Researcher: How does a binder grip a surface where greasy leucines sit among arginines and acidic side chains, and covering the first kind risks stripping water from the others? That is the problem posed by this site on DivK, the polar-differentiation response regulator from Betaproteobacteria.

The target sequence is: MGRRLLLVEDDERSRRLLVDVLGYYGFEVVSVGSGEEAIEVARRSLPDAALLDIQLPGISGFEVLAALRSMQGTDRLPILAVTASVMHEERARILEAGFDAYVPKPVNIRELTELLQRLLPESGPHDRG

The starting binder, a nanobody, is: QVQLVESGGGLVQAGGSLRLSCAASGRTSGLRTMGWFRQAQGKEREFVATILLRFGRTYYTNSVKGRFTISRDDATNTVYLQMNSLKPEDTAIYYCAATRFITGPGEVDPKEVDYWGQGTQVTVSS

Modelled complex:
């Protein structure tokens, strides 16, 4: 079941909403309010994908990305940037940092779930659990 | 930037096969998708196929599903379009396309394409 998501969002209401809605669509969501917590969660158990708010108090989504990519086994881990900004400068930073996709706020859940299914590897017969 | 160079086009009889290649050069580390569009004489450029470079997932327009296969060489910045069971309706200039982000449900909007190749002609005779 390769559908575990790490959600990093400092706003509690937004985090709660996304967990509930993504859960409804069949994702197992592990959510945290800070980048530091995100790194610790990923060290214990890698998610199948990560959704990182770019603008976090403390370490930023860019720093979380770098930390996740430094971990073993993350070369093909889909990492998505979630941001309210559509300015060309922020998009250029997101591109150069190595995020796989850009998800604008407010998040469209249908589009997000379709995007996640495209990024996640397909399960084979050996992955039935 | 990024330069995209297509090759492999030509003349083929209906039912035949061709394999197109697209080599990417320049600052390719920022690319997220590569794929193919085509433009028949007198028509708009239309999406054919795309591949997500990091993940290897592929998407096709309905008219080519089951006949065309897009793939990539992990060691190079080259993608291929294997075109089997070709029909006269497949006659077009085929353009390689690359994007810097993965967006939307799978088809790539031409307005979101960051780099285009020069095109290679495919002609399918009956």

Modeller: All the structures and outcomes here are computed predictions, and none is a measurement. Numbering runs sequentially along each chain and follows no antibody scheme. Every mutation is in the binder, and each variant is compared with the parent sequence, meaning the best design so far.

Researcher: True or false: p.Tyr59Ile, in CDR2, is predicted to outperform the parent sequence in binding DivK.

Modeller: False, the two are predicted to tie. Tyr59 lies against the target's Arg118. The isoleucine variant has no reliable pose, so I cannot say what replaces that contact, and the tie is weak evidence that the ring is dispensable. Tyrosine stays.

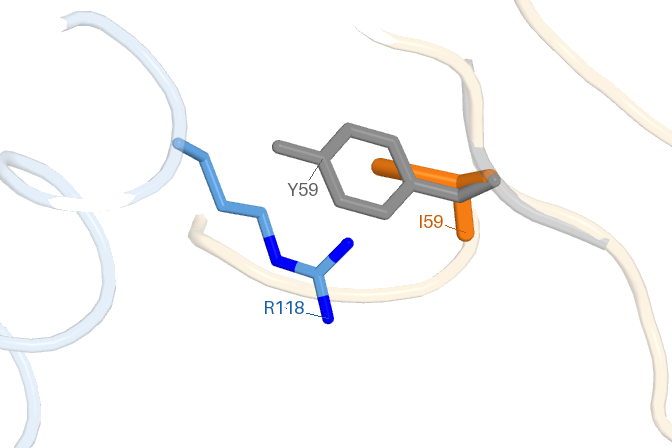
Binder p.Tyr59Ile beside target Arg118, with the old side chain gray, the new one orange and target residues blue. Here and below, any dashes link polar atoms that lie close in one sampled model; some don't hold up in repeat predictions, and the text doesn't count them.

Researcher: Is p.Arg27Ser, in CDR1, predicted to be worse at binding?

Modeller: No, it comes out equivalent. Arg27 only grazes the target's Glu96, and serine makes no lasting contact, so there is probably little to lose. New contacts from binder Phe101 to target Ala101 and from binder Ile102 to target Asp100 bring no net gain. The parent sequence stands.

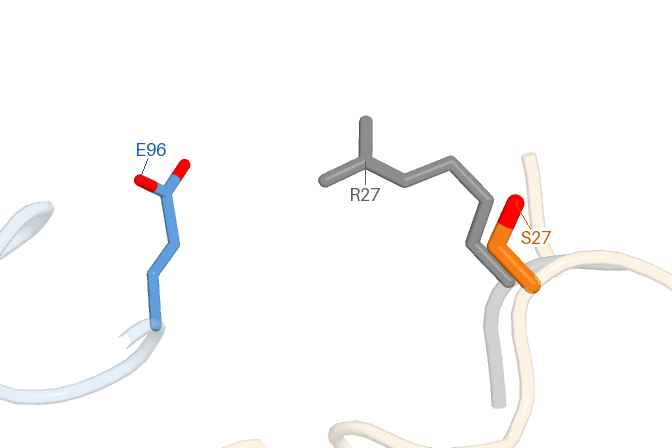
Binder p.Arg27Ser near target Glu96.

Researcher: What is the predicted verdict on p.Arg54Ala, in CDR2?

Modeller: Detrimental. Arg54 forms a salt bridge with the target's Asp100 and hydrogen-bonds to the backbone of its Asp75, while the binder's backbone here bonds to target Arg76. The variant's pose is uncertain, but losing those side-chain interactions plausibly outweighs any relief from the like charge of target Arg69 nearby. Arginine stays.

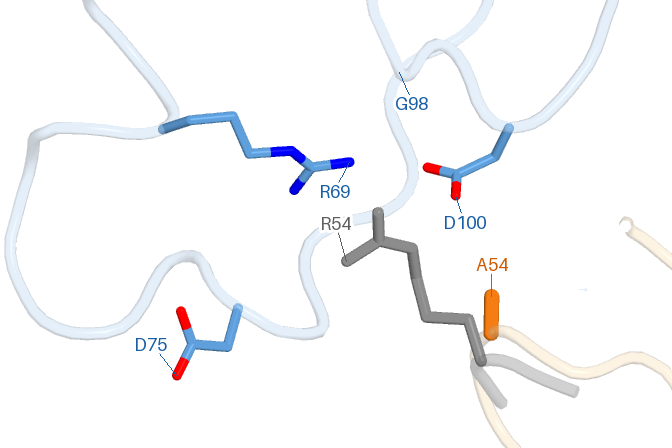
Binder p.Arg54Ala, laid onto the earlier design's pose, with target Arg69, Asp75, Gly98 and Asp100.

Researcher: True or false: p.Arg100Gln, in CDR3, is expected to outperform the parent sequence.

Modeller: True, it is predicted to bind better, and it becomes the parent sequence. The arginine hardly reaches the target's Leu95, whereas glutamine rests against it. Binder Phe101 gains contacts with target Arg91 and Ala101, and binder Ile102 gains a backbone-to-backbone hydrogen bond with target Asp100. A neutral side chain may settle more easily near Arg91.

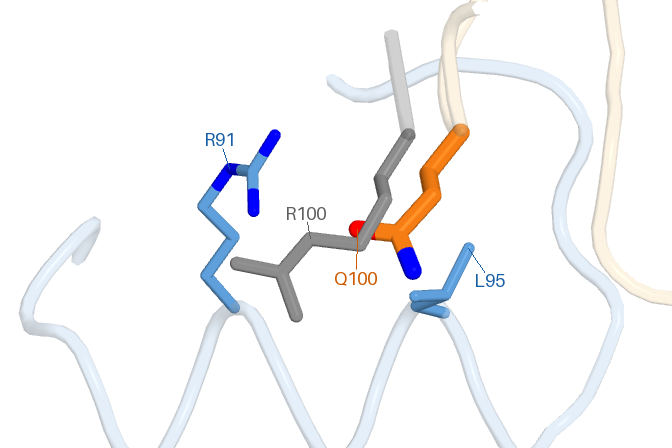
Binder p.Arg100Gln with target Arg91 and Leu95.

Researcher: Is p.Phe55Lys, in CDR2, worse in predicted binding?

Modeller: Yes, far worse, and it is dropped. Phe55 nestles among the target's Arg76, Pro78, Asp100 and Leu119. Lysine yields no trustworthy pose. My inference is that this hollow suits a flat, nonpolar ring and has trouble accommodating a flexible, charged chain, despite the aspartate.

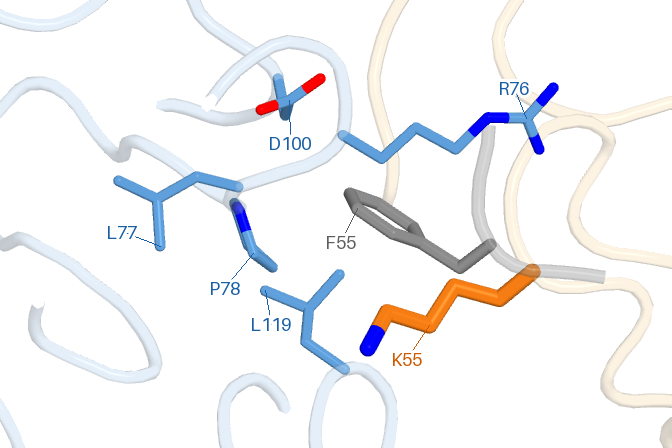
Binder p.Phe55Lys among target Arg76, Pro78, Asp100 and Leu119.

Researcher: And the computed verdict on p.Arg32Lys, in CDR1?

Modeller: Neutral. In the current parent sequence, Arg32 hydrogen-bonds to the backbone of target Leu95 and Phe99 and forms a salt bridge with target Asp100. Lysine merely leans on Asp100. Retaining a positive charge may be enough, though the contacts alone would suggest a loss. Arg32 remains.

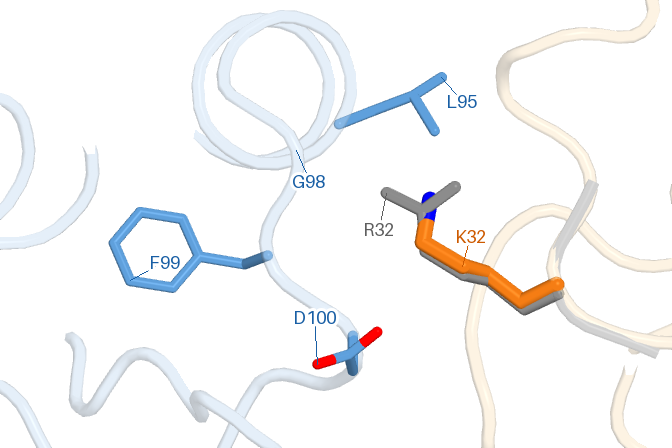
Binder p.Arg32Lys with target Leu95, Phe99 and Asp100.

Researcher: True or false: the CDR2 variant p.Arg57Leu would beat the parent sequence in predicted binding.

Modeller: False, they would tie. Arg57 hydrogen-bonds to the backbone of target Arg118 and touches target Pro121. Leucine gives up the bond but lies against both Leu119 and Pro121, so nonpolar contact seems to compensate for the polar one. The mutation is not carried forward.

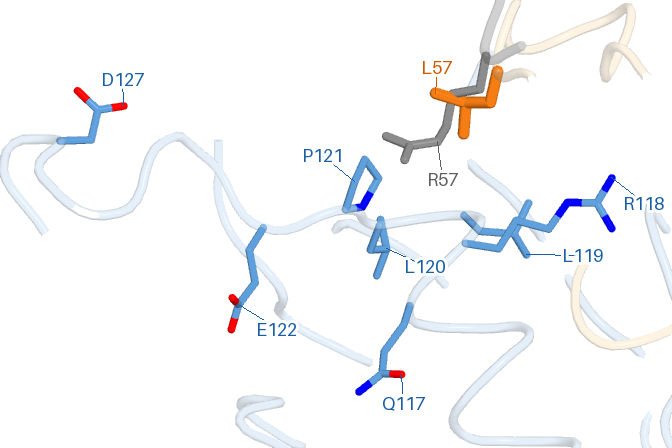
Binder p.Arg57Leu beside target Arg118, Leu119, Leu120 and Pro121.

Researcher: Is p.Ile102Leu, in CDR3, predicted to bind less well?

Modeller: Yes, by a large margin. Ile102 makes its backbone hydrogen bond with target Asp100 while its side chain presses on target Arg118 and Leu119. The leucine variant cannot be placed with confidence. Since the two residues are isomers, shape is the likely cause: leucine branches one carbon farther from the backbone. Isoleucine stays.

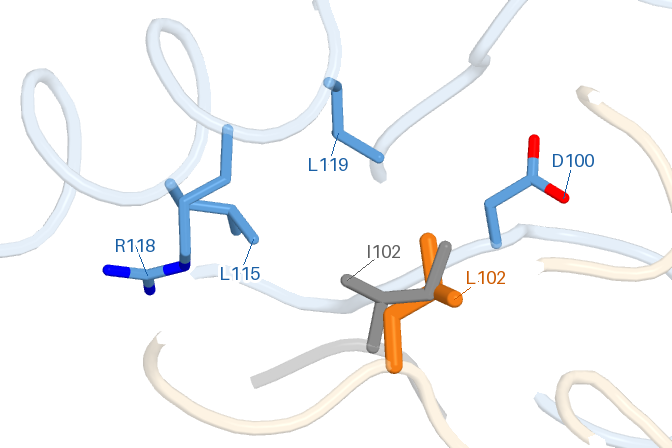
Binder p.Ile102Leu with target Asp100, Leu115, Arg118 and Leu119.

Researcher: What verdict do the predictions give on p.Leu52Asp, in CDR2?

Modeller: Strongly detrimental, so leucine stays. Leu52 lies against the target's Arg118, and the aspartate variant has no dependable pose. An acid near arginine sounds attractive, but arginine also offers a hydrocarbon stem. Leucine probably covers that surface, where a short carboxylate could lose its water without finding a partner.

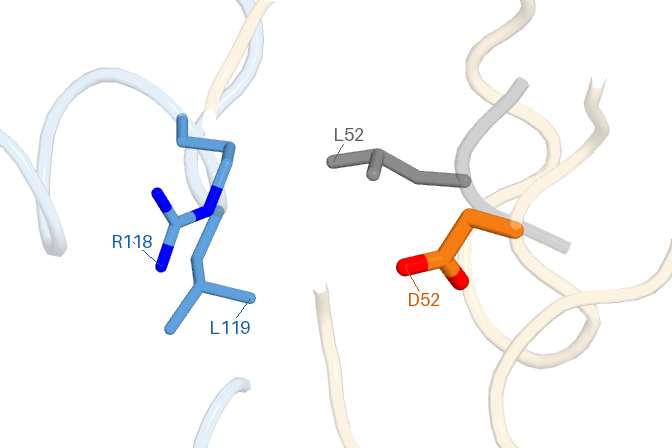
Binder p.Leu52Asp near target Arg118 and Leu119.

Researcher: True or false: p.Thr103Pro, in CDR3, is predicted to improve on the parent sequence.

Modeller: False, it is predicted to underperform. The backbone of Thr103 hydrogen-bonds to target Arg118, whereas proline only brushes that residue and target Leu115. Proline restricts backbone geometry and lacks an amide hydrogen, either of which could disrupt the arrangement. Threonine is retained.

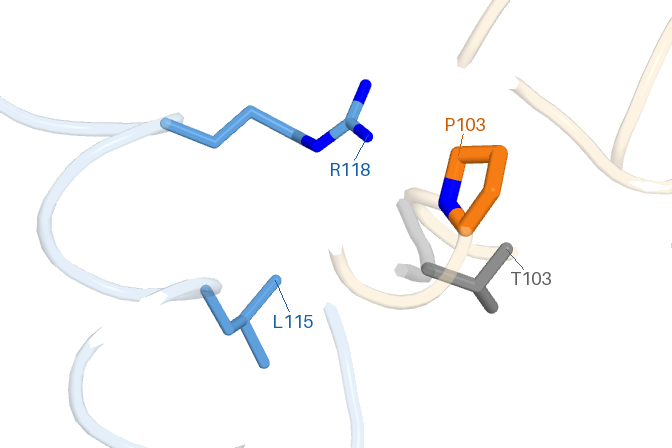
Binder p.Thr103Pro with target Leu115 and Arg118.

Researcher: Is p.Gly30Ile, in CDR1, expected to be worse at binding?

Modeller: No, it is predicted to be better, and this variant becomes the parent sequence. Glycine scarcely meets the target's Leu95, while isoleucine packs against it. Covering that hydrophobic side chain apparently outweighs the accompanying loss of the salt bridge between binder Arg32 and target Asp100.

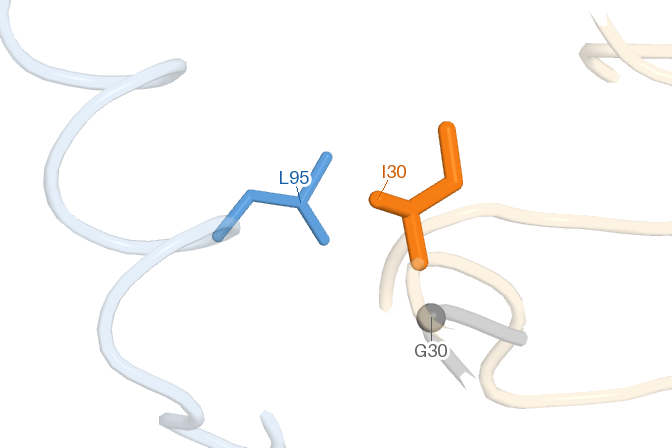
Binder p.Gly30Ile beside target Leu95.

Researcher: The modelled verdict on p.Ile102Val, in CDR3?

Modeller: Neutral, so isoleucine remains. Both residues make the backbone bond to target Asp100 and touch target Leu115 and Leu119, and valine also meets Arg118. Valine shares isoleucine's branching at the beta carbon, which leucine lacks. That suggests the branch point matters more here than one carbon of bulk.

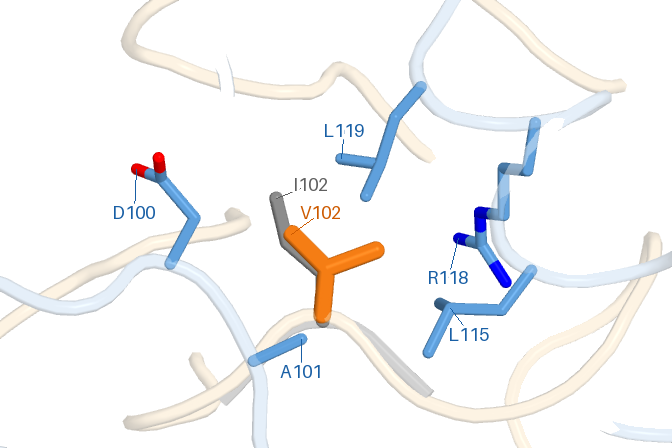
Binder p.Ile102Val with target Asp100, Leu115, Arg118 and Leu119.

Researcher: True or false: p.Phe101Met, in CDR3, should outperform the parent sequence in the predictions.

Modeller: False, it falls short and is discarded. Phe101 spans the target's Arg91, Ile94, Leu95, Ala101 and Tyr102, and methionine keeps only Tyr102. Binder Gln100 also leaves Leu95, and binder Tyr59 and Ile102 lose hydrogen bonds. New contacts from binder Ile30, Arg32 and Arg54 do not make up the difference. The broad ring probably both fills this patch and positions its neighbours.

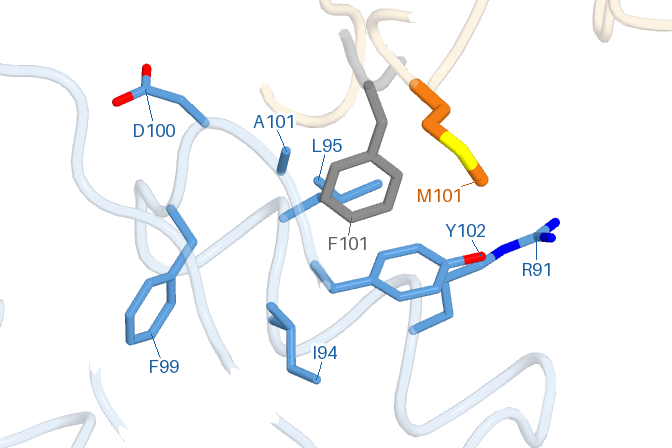
Binder p.Phe101Met among target Arg91, Ile94, Leu95, Ala101 and Tyr102.

Researcher: Is p.Gly104Tyr, in CDR3, worse in computed binding?

Modeller: Yes, it is worse, and glycine stays. Gly104 lightly touches target Leu115 and Arg118. Tyrosine packs against target Glu111 and Leu115, while binder Arg57 loses its hydrogen bond to the backbone of target Leu120. The contacts do not clearly explain the decline; the loop may need glycine's flexibility or small size.

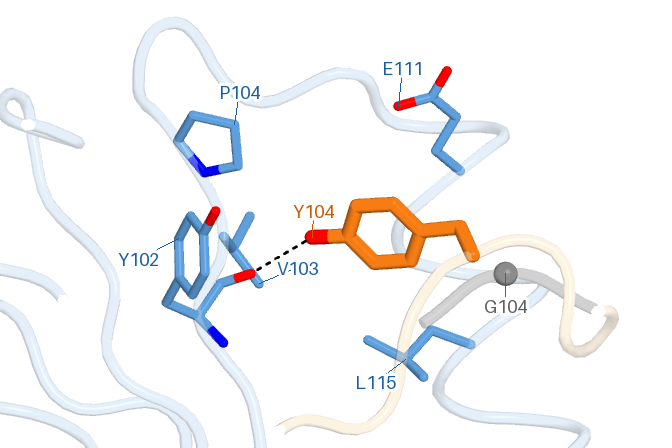
Binder p.Gly104Tyr near target Glu111 and Leu115.

Researcher: What is the predicted verdict on p.Arg54Ser, in CDR2?

Modeller: Detrimental, so arginine is kept. Serine preserves the backbone bond to target Arg76 but loses the packing, the bond to target Asp75 and the salt bridge to target Asp100. Binder Arg32 regains its bridge to Asp100, while binder Arg57 lets go of target Leu120. As with alanine, a short, uncharged side chain seems unable to do arginine's job.

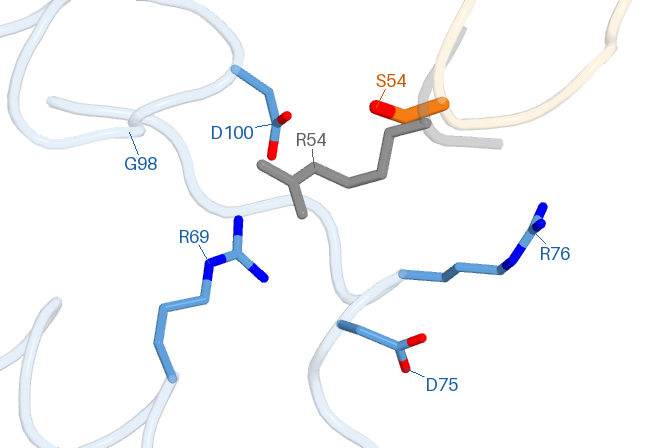
Binder p.Arg54Ser with target Arg69, Asp75, Arg76 and Asp100.

Researcher: True or false: p.Gly106Glu, in CDR3, is predicted to outperform the parent sequence.

Modeller: True, and it becomes the new parent sequence. The contacts do not show why. Glutamate, like glycine, only skims target Arg118, and contacts from binder Arg57 to target Leu120 and from binder Pro105 to target Glu114 disappear. Longer-range attraction to Arg118 is possible, but no salt bridge appears.

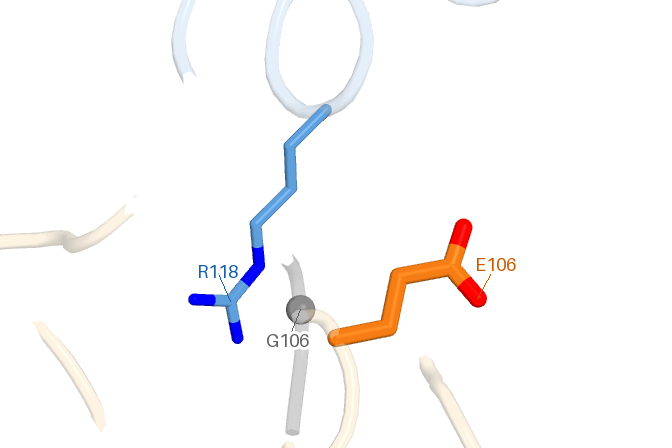
Binder p.Gly106Glu near target Arg118.

Researcher: Is p.Phe55Tyr, in CDR2, predicted to be worse at binding?

Modeller: Yes, it is worse, so phenylalanine stays. Tyrosine keeps the contacts with target Arg76, Pro78, Asp100 and Leu119 and adds a hydrogen bond to Asp100, while binder Ile102 picks up target Leu115. Burying the hydroxyl may cost more than that bond repays. Together with the lysine result, this suggests a preference for a wholly nonpolar side chain.

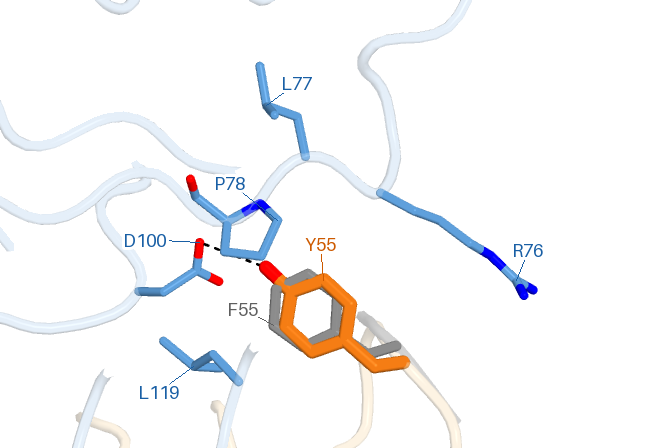
Binder p.Phe55Tyr among target Arg76, Pro78, Asp100 and Leu119.

Researcher: Which design comes out best overall?

Modeller: The one combining p.Arg100Gln, p.Gly30Ile and p.Gly106Glu. It is predicted to bind far better than the starting nanobody, with a confidently modelled interface. In that model, binder Gln100 also hydrogen-bonds to target Arg91, and binder Arg27 forms a salt bridge with target Glu96.

Its sequence is: QVQLVESGGGLVQAGGSLRLSCAASGRTSILRTMGWFRQAQGKEREFVATILLRFGRTYYTNSVKGRFTISRDDATNTVYLQMNSLKPEDTAIYYCAATQFITGPEEVDPKEVDYWGQGTQVTVSS

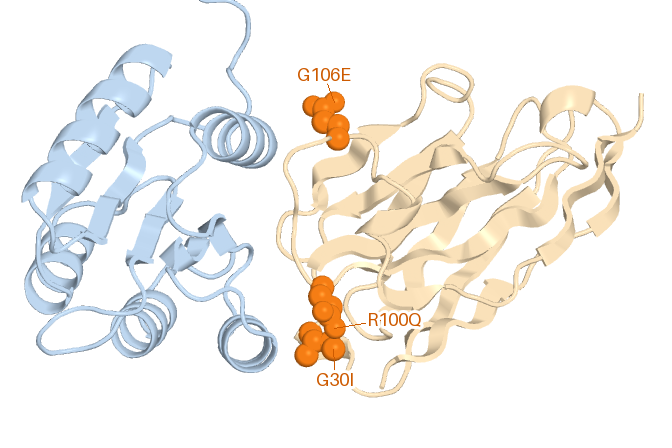
The whole final complex, with the target pale blue, the binder pale orange and side chains that differ from the start shown as orange spheres.

Researcher: So what does this target want from a binder?

Modeller: The predictions favor well-fitted nonpolar side chains supported by specific polar contacts. Around target Leu95, that means the ring of binder Phe101, hydrophobic bulk at position 30 and neutral glutamine at 100. Binder Phe55 suits the hollow by target Pro78 and Leu119. Against target Arg118 and Leu119, binder position 102 does best with beta-branched isoleucine or valine, and position 52 favors leucine over aspartate beside Arg118.

On the polar side, they favor binder Arg54 reaching target Asp100 and Asp75, backbone hydrogen bonds from binder positions 102 and 103, and glutamate at 106, though its role is unclear. Binder positions 27, 32 and 57 tolerate the replacements tried.

The changes to avoid in the binder, by these predictions, are lysine or tyrosine at 55, aspartate at 52, a short side chain at 54, methionine at 101, leucine at 102, proline at 103 and tyrosine at 104. An added contact or hydrogen bond does not guarantee better predicted binding when the side chain's shape or polarity fits the site poorly.